# Side-chain swaps in a nanobody against a NifU N-terminal domain protein

The target is the NIF system FeS cluster assembly NifU N-terminal domain-containing protein from Chloroflexota.

Target sequence: MDQNNIDDIYRDRIILDHCRNPRNTSPIEYFDLKGDAVNPFCGDEIHFQIVLKGENSIERIQFSGEGCAINMASGSLLSEAVTGLTLKEAGQLAIRFVESMRKPIGEKVEGSFIGELSALISVRNFPVRVKCALLAWSALEDAISERK

Starting nanobody, numbered sequentially like the target: EVQLVESGGGLVQPGGSLRLSCAASGFNFSSGQMSWVRQAPGKGLEWVATITSSLHLTYYVDSVKGRFTISRDNAKKSLYLQMNSLRAEDTAVYYCARLAKGRPSRSRRFRIEHRGQGTLVTVSS

Here is the predicted structure of the unmutated complex.
């Protein structure tokens, strides 16, 4: 895998699908939590609205955003990965994902990420894009922190 | 009522260092991004740096990368800016700020929701 070309990551089938066909973008009327993150350097944005089941589980999450394809794919993939999780589980997933993305290139990522979320791990091969992949997770943490 | 109170500014020689602090109250400091913006004499506001809430992702304007470090202490409700290798062009009033959620107009990269009164940094011989 010769990954010095940024276009190579945009050929990942899962990343391309999620940036072109983002999930969970339909408007919702009511939500319990809201989270936002903006990268003022480049203008990337991610916004979540979360509907809880009871007090602690994510029943539905609405995602909207603006920015590069990696930013948009990350928001879309995150929204699918956290649906059905408790807030605690979602927060733990965010910590584990961020730690995995920060590991040096060539170091194996232990554990697995369920479903299509694992496609984002390949962004580590393009260090200039890692912050694009992480912004959505900061928006999720923002939403969870509003509960406090 | 939201309050942001900056401190730590002053007069410093080129190449010197200063650490700015911001004490926050009146909102959930642990939630949301915090930023530093600055305004040089006779100029508009310039975004300097942003730090996210729990994951502490940091972003910097190119002119300060490698010289400035933004940090936060959520337990103390405090935001910091460590400024090293200061230059004359860093002279400005520095504001601790919360940027507005959502995008303002196409002509602006950011909009300030709240800011403090600012602290003056003068870099001069």

All structures and outcomes described here are computed predictions, not measurements.

Mutant 1. Should p.Ser54Arg and p.Arg103Tyr be adopted, the target is predicted to be held about equally tightly. In the binder's CDR2, Ser54 rests against target Glu141, whereas arginine reaches target Ser145 and brings its positive charge near that of target Lys148. In CDR3, position 103 trades contact with target Glu66 for contact with Val38. The contacts move without an evident net gain, and the starting design remains the reference, the best design so far.

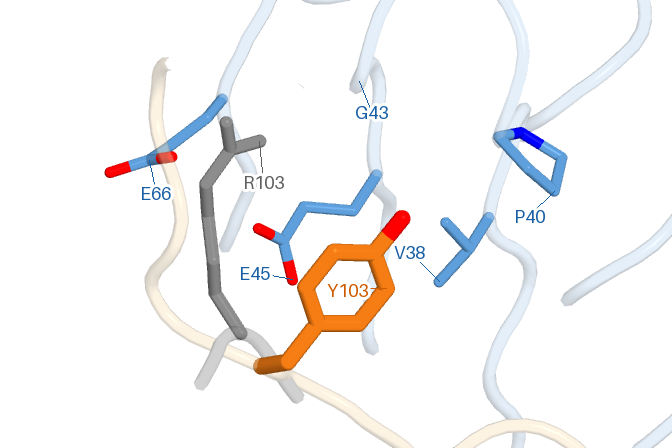
The p.Arg103Tyr swap, with the old side chain in gray, the new one in orange, and target Val38, Pro40 and Glu66 in blue. Each close-up shows one of several predicted models, with close polar atoms joined by dashes; a bond that most other predictions lack is treated as absent in the text.

Mutant 2. Here p.Ser31Thr and p.Thr50Lys are examined, and predicted binding is diminished. Binder position 31, in CDR1, gives up a hydrogen bond to target Asp142 and lies against Ser145 instead. Binder Lys50 still touches target Pro40 and adds a bond to the Val38 backbone. The nanobody shifts, gaining CDR2 hydrogen bonds to target Glu141 while its Gly32 and Gln33 lose theirs to the target. Disturbed CDR1 anchoring may be the cost, though neither swap can be blamed alone.

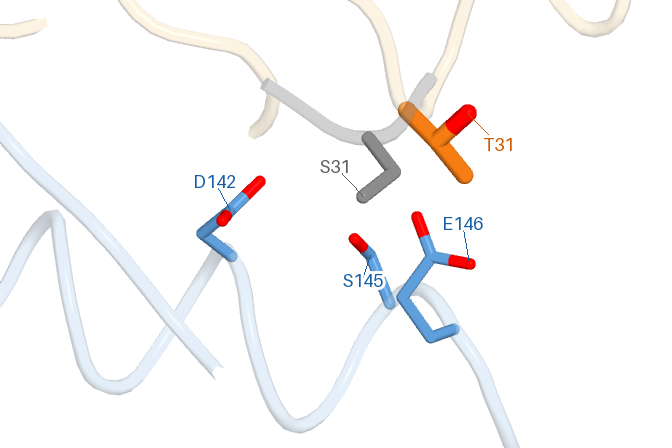
The p.Ser31Thr swap beside target Asp142, Ser145 and Glu146.

Mutant 3. The swap p.Pro104Arg: a better binder, by prediction. Proline at this CDR3 position has no lasting contact with the target. Arginine lies against target Val38, hydrogen-bonds to the Gly43 backbone and forms a salt bridge with Glu45. A long, positive side chain appears to suit this acidic spot enough to offset two losses, the contact of binder Leu99 with target Pro40 and the salt bridge of binder Lys101 with target Asp36. This mutant becomes the reference.

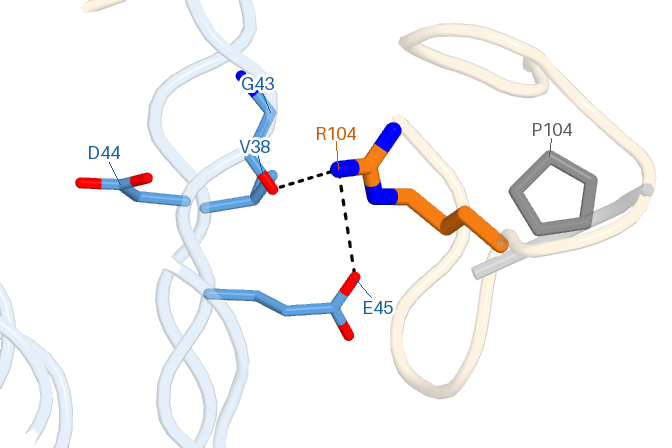
The p.Pro104Arg swap with target Val38, Gly43, Asp44 and Glu45.

Mutant 4. It seems that p.Leu57Tyr, when placed in the reference, is highly unfavorable to predicted binding. The CDR2 leucine makes a hydrophobic contact with target Leu134. With tyrosine, the nanobody cannot be placed reliably on the target, so there are no new contacts to interpret. The site may be unable to accommodate a larger side chain with a polar tip.

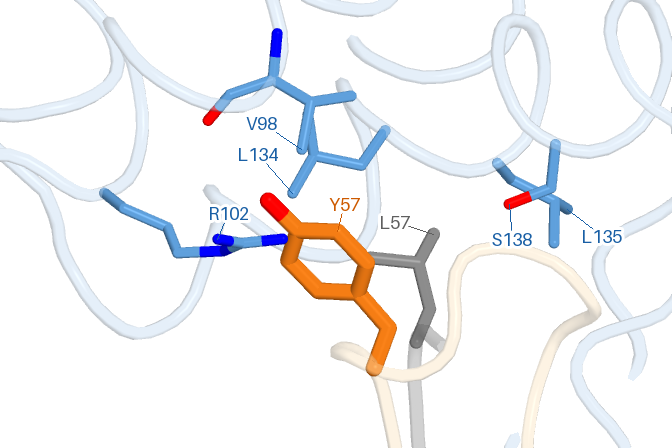
The p.Leu57Tyr swap near target Leu134, Leu135 and Ser138.

Mutant 5. In this binder, p.Ser54Tyr reduces modelled binding. Serine in the current reference both touches target Glu141 and hydrogen-bonds to it. Tyrosine spreads across target Glu141 and Ser145 but forfeits the bond. An aromatic ring seems a poor exchange for a short hydroxyl side chain on this polar stretch of helix, and the swap is dropped.

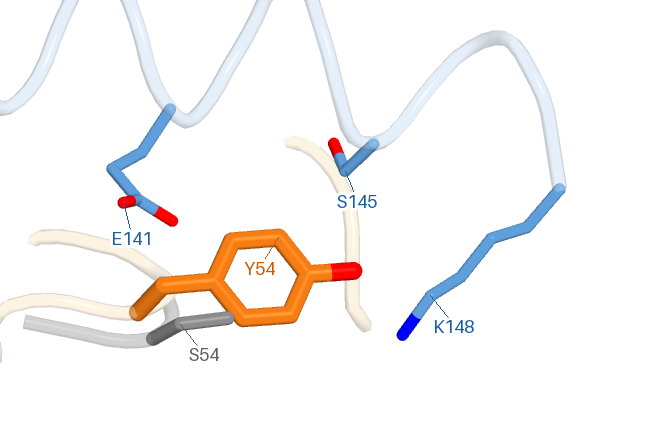
The p.Ser54Tyr swap with target Glu141, Ser145 and Lys148.

Mutant 6. Should p.Ser54Thr and p.Phe110Pro be adopted, the target is expected to be held more tightly. Binder Thr54 only grazes target Glu141, Asp142 and Ser145, without serine's hydrogen bond. In CDR3, Pro110 settles against target Val38 and Pro40, where phenylalanine has no stable contact. Binder Ser53 gains a bond to target Asp142, and binder Tyr59 and Val61 replace Asp62 against target Phe41, although binder Leu55 loses its backbone bond to target Arg102. Added nonpolar packing plausibly helps, but this comparison cannot separate the swaps. Both enter the reference.

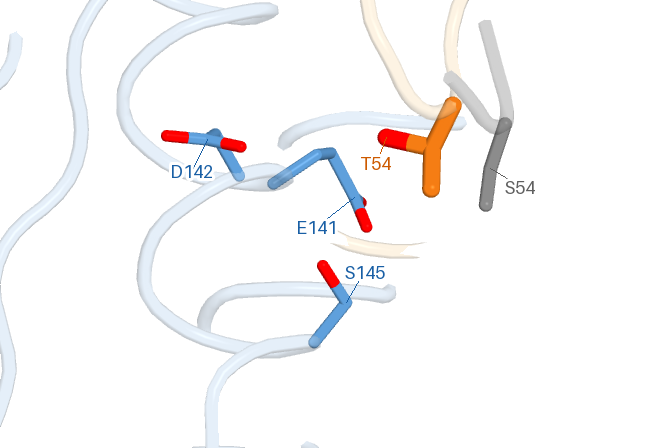
The p.Ser54Thr swap beside target Glu141, Asp142 and Ser145.

Mutant 7. Here p.Thr54Tyr is examined, and computed binding is diminished. Tyrosine makes more contact than threonine, leaning on target Ser138 and Glu141 and bonding to Ser138 through its backbone. However, binder Gly32 loses its bond to target Asp142, and binder Leu55 leaves target Ser138. Fitting the ring here apparently costs more elsewhere than it returns locally, and Thr54 stays.

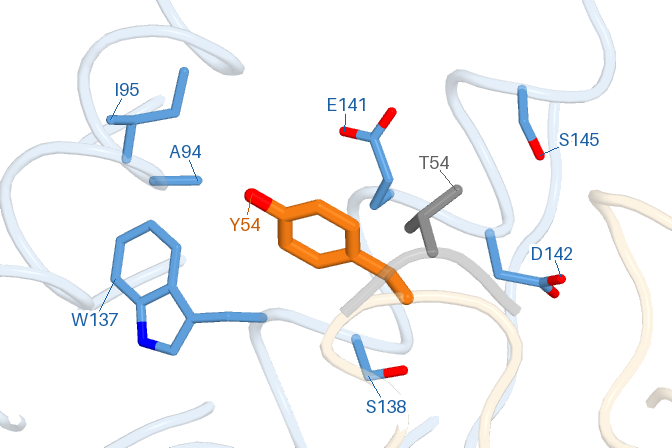
The p.Thr54Tyr swap among target Trp137, Ser138, Glu141 and Asp142.

Mutant 8. The swap p.Gly32Lys: a far worse binder in the prediction. The CDR1 glycine hydrogen-bonds through its backbone to target Asp142, while lysine instead forms a salt bridge with target Glu146. Binder Ser53 also lets go of Asp142, and binder Leu57 and Pro110 lose contact with target Ser138 and Val38, respectively. Glycine probably permits a close approach that one new charge pair cannot replace.

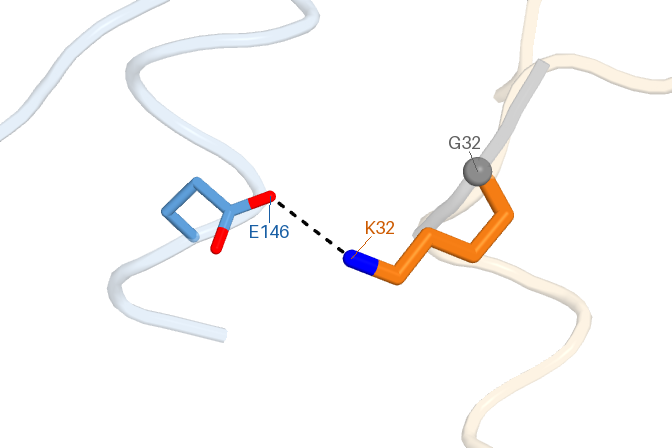
The p.Gly32Lys swap near target Glu146, with the old binder laid onto the new pose.

Mutant 9. It seems that p.Pro110Leu, placed in the reference, is unfavorable to modelled binding. Leucine fails to maintain proline's contacts with target Val38 and Pro40. Elsewhere, hydrogen bonds to target Glu141 and Arg102 return, but binder Ser53 parts from target Asp142 and binder Tyr59 from target Phe41. Since neither leucine nor phenylalanine engages the target steadily, proline's compact ring and restricted backbone probably matter more than hydrophobicity alone. Pro110 is retained.

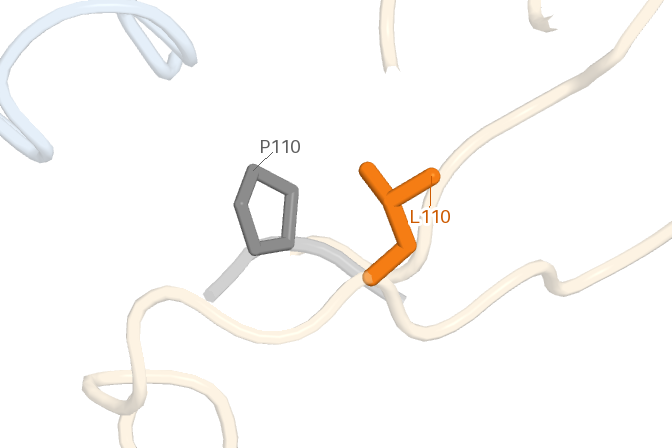
The p.Pro110Leu swap, with the old binder laid onto the new pose.

Mutant 10. In this binder, p.Leu55Ile boosts predicted binding. Isoleucine in CDR2 keeps leucine's contacts with target Val98, Ser138 and Glu141, gives up Trp137, and restores the backbone hydrogen bond to target Arg102. Nearby, binder Leu57 exchanges target Ser138 for Lys131. Branching closer to the backbone may seat the loop better while preserving its hydrophobic character. This mutant becomes the reference.

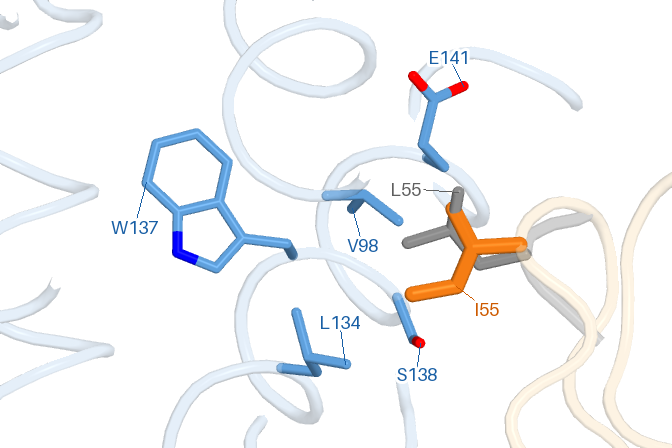
The p.Leu55Ile swap among target Val98, Trp137, Ser138 and Glu141.

Mutant 11. Should p.Arg103Pro be adopted, the target is expected to be held about as tightly as before. The binder's arginine lies against target His47 and Ser64, both in strands, and proline keeps only His47. Arginine forms no salt bridge here, which may explain why its charge and length are dispensable. The reference is unchanged.

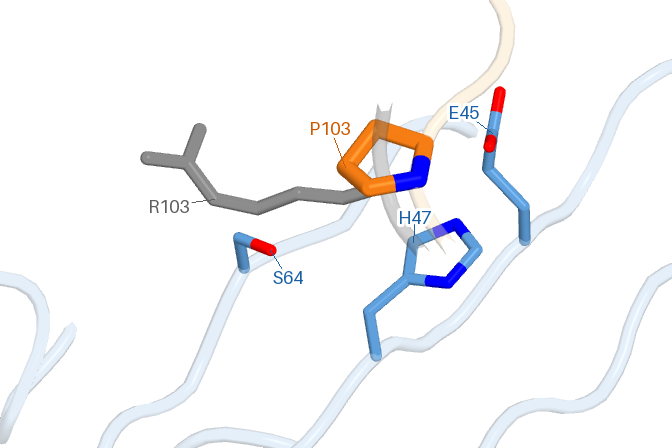
The p.Arg103Pro swap with target Glu45, His47 and Ser64.

Mutant 12. Here p.Leu57Arg is examined, and predicted binding is greatly diminished. The binder's leucine now nestles among target Lys131, Leu134 and Leu135. The arginine mutant yields no trustworthy arrangement of the complex, so its contacts cannot explain the loss. A positive charge near target Lys131 may be unwelcome, but uncharged tyrosine also fares very badly, suggesting a need for leucine's size and nonpolar shape.

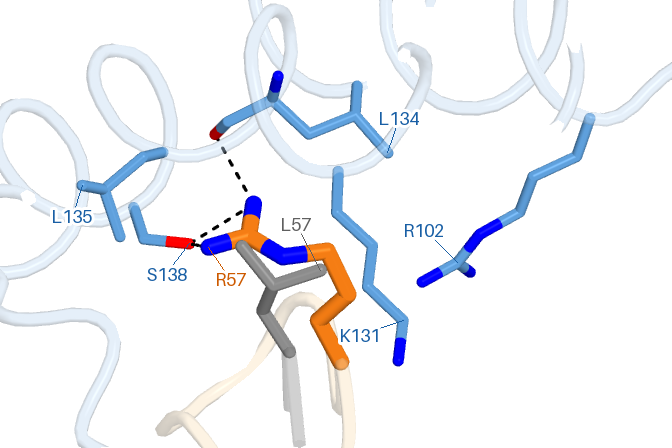
The p.Leu57Arg swap near target Arg102, Lys131, Leu134 and Leu135.

Mutant 13. The pair p.Ser31Arg and p.Tyr59Ile: a worse binder, as modelled. Binder Arg31 turns serine's hydrogen bond with the target Asp142 side chain into a salt bridge and adds a bond to Ser145. In CDR2, Ile59 retains target Asn39, Phe41 and Lys131 but loses Leu135. Binder His56 gains a backbone bond to target Arg102, while binder Asn28, Gly32 and Ser53 lose bonds to target Ser145 or Asp142. Either the disrupted polar network or the reduced packing could be responsible, and neither swap is kept.

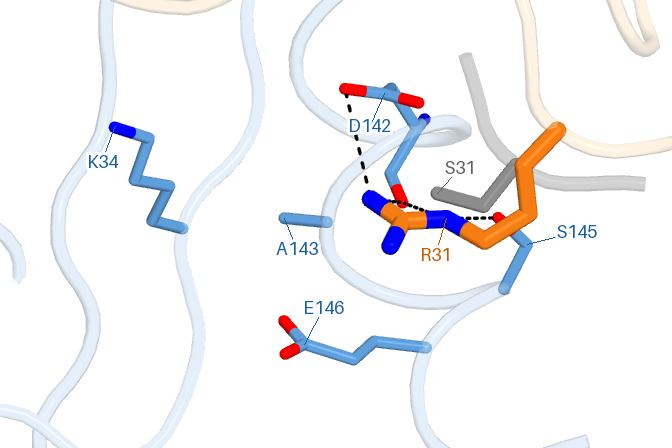
The p.Ser31Arg swap beside target Lys34, Asp142, Ser145 and Glu146.

Mutant 14. It seems that p.Ser53Tyr and p.Ile55Thr, placed together in the reference, are unfavorable to computed binding. Binder Tyr53 rests on target Ser145 at the expense of serine's hydrogen bond to Asp142. Binder Thr55 keeps target Val98 and Arg102 as partners and adds bonds to Ser138 and Glu141. Binder Ser31 also loses its bond to the target Asp142 backbone. Poorer bonding to Asp142 or a less hydrophobic position 55 may account for the result, but the two are not tested apart.

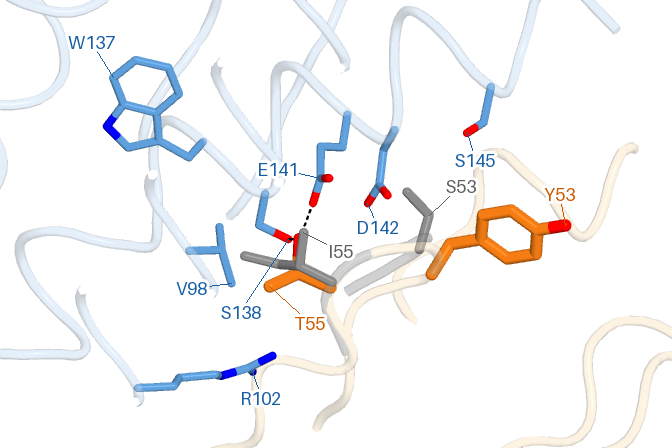
The p.Ile55Thr and p.Ser53Tyr swaps with target Val98, Ser138, Glu141, Asp142 and Ser145.

Mutant 15. In this binder, p.Gln33Val reduces predicted binding. The CDR1 glutamine touches target Val38 and hydrogen-bonds to its backbone. Valine preserves the touch but has no polar side-chain group to make the bond. Binder Leu57 and Tyr59 also slip away from target Lys131 and Leu135, respectively, so the glutamine may help position the wider interface.

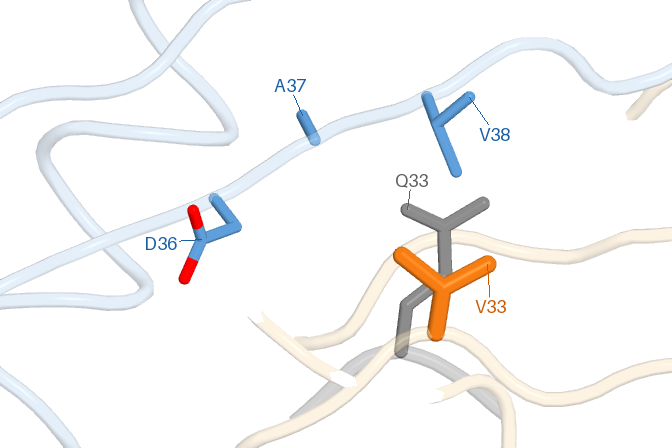
The p.Gln33Val swap beside target Asp36, Ala37 and Val38.

Mutant 16. Should p.Tyr59Pro be adopted, the target is predicted to be held more weakly. Tyrosine spans from target Asn39 and Phe41 to the helix bearing Lys131 and Leu135, whereas proline reaches only the first pair. Binder Thr58 loses its backbone bond to target Lys131, and binder Lys101 its contact with target Asp36. Proline is probably too short to bridge the two surfaces and may distort the neighboring backbone.

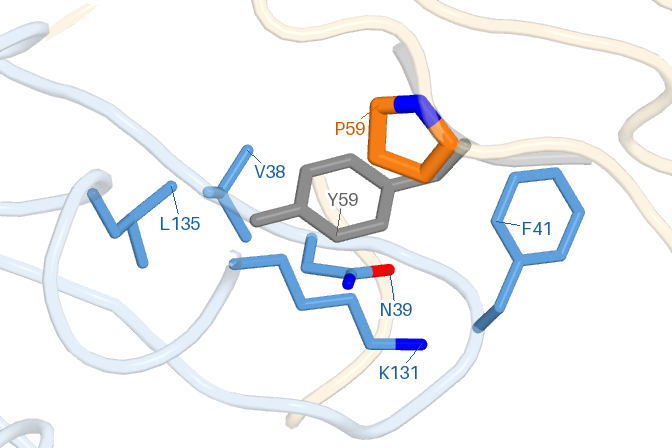
The p.Tyr59Pro swap with target Asn39, Phe41, Lys131 and Leu135.

The best design overall is mutant 10, which carries p.Ser54Thr, p.Leu55Ile, p.Pro104Arg and p.Phe110Pro. It is predicted to bind far better than the starting nanobody, and its interface is modelled with confidence.

Final sequence: EVQLVESGGGLVQPGGSLRLSCAASGFNFSSGQMSWVRQAPGKGLEWVATITSTIHLTYYVDSVKGRFTISRDNAKKSLYLQMNSLRAEDTAVYYCARLAKGRRSRSRRPRIEHRGQGTLVTVSS

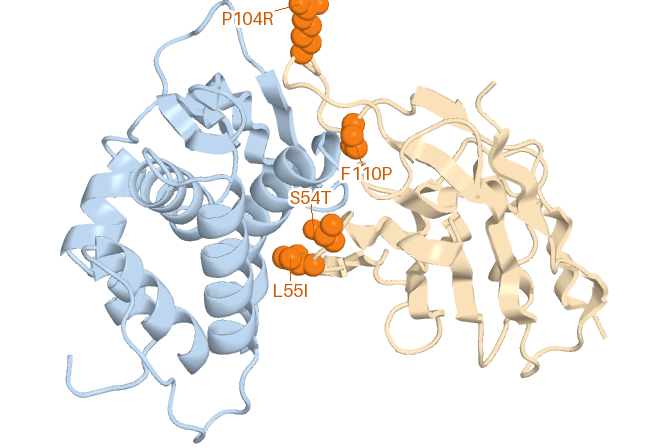
The whole final complex, with the target in pale blue, the binder in pale orange and the side chains that differ from the start as orange spheres.

Along the target's helical face, the predictions favor small or polar binder residues around target Asp142: Ser31, Gly32 and Ser53 all hydrogen-bond to it. Beside them, aliphatic side chains are preferred, with binder Ile55 against target Val98 and binder Leu57 against target Leu134 and Leu135. Binder Tyr59 links this face to target Asn39 and Phe41. The adjoining target segment from Val38 to Phe41 is served by a hydrogen bond from binder Gln33 and by packing from binder Trp47, Val61 and Pro110. Arginine is favored over proline at binder position 104, although its initial contacts are not among those of the final interface, and position 103 appears tolerant.

The predictions weigh most heavily against tyrosine or arginine at binder position 57 and lysine at 32. They also disfavor tyrosine at 54, valine at 33, proline at 59 and leucine at 110. More generally, they discourage adding a salt bridge or an aromatic contact at the price of the existing hydrogen bonds to target Asp142.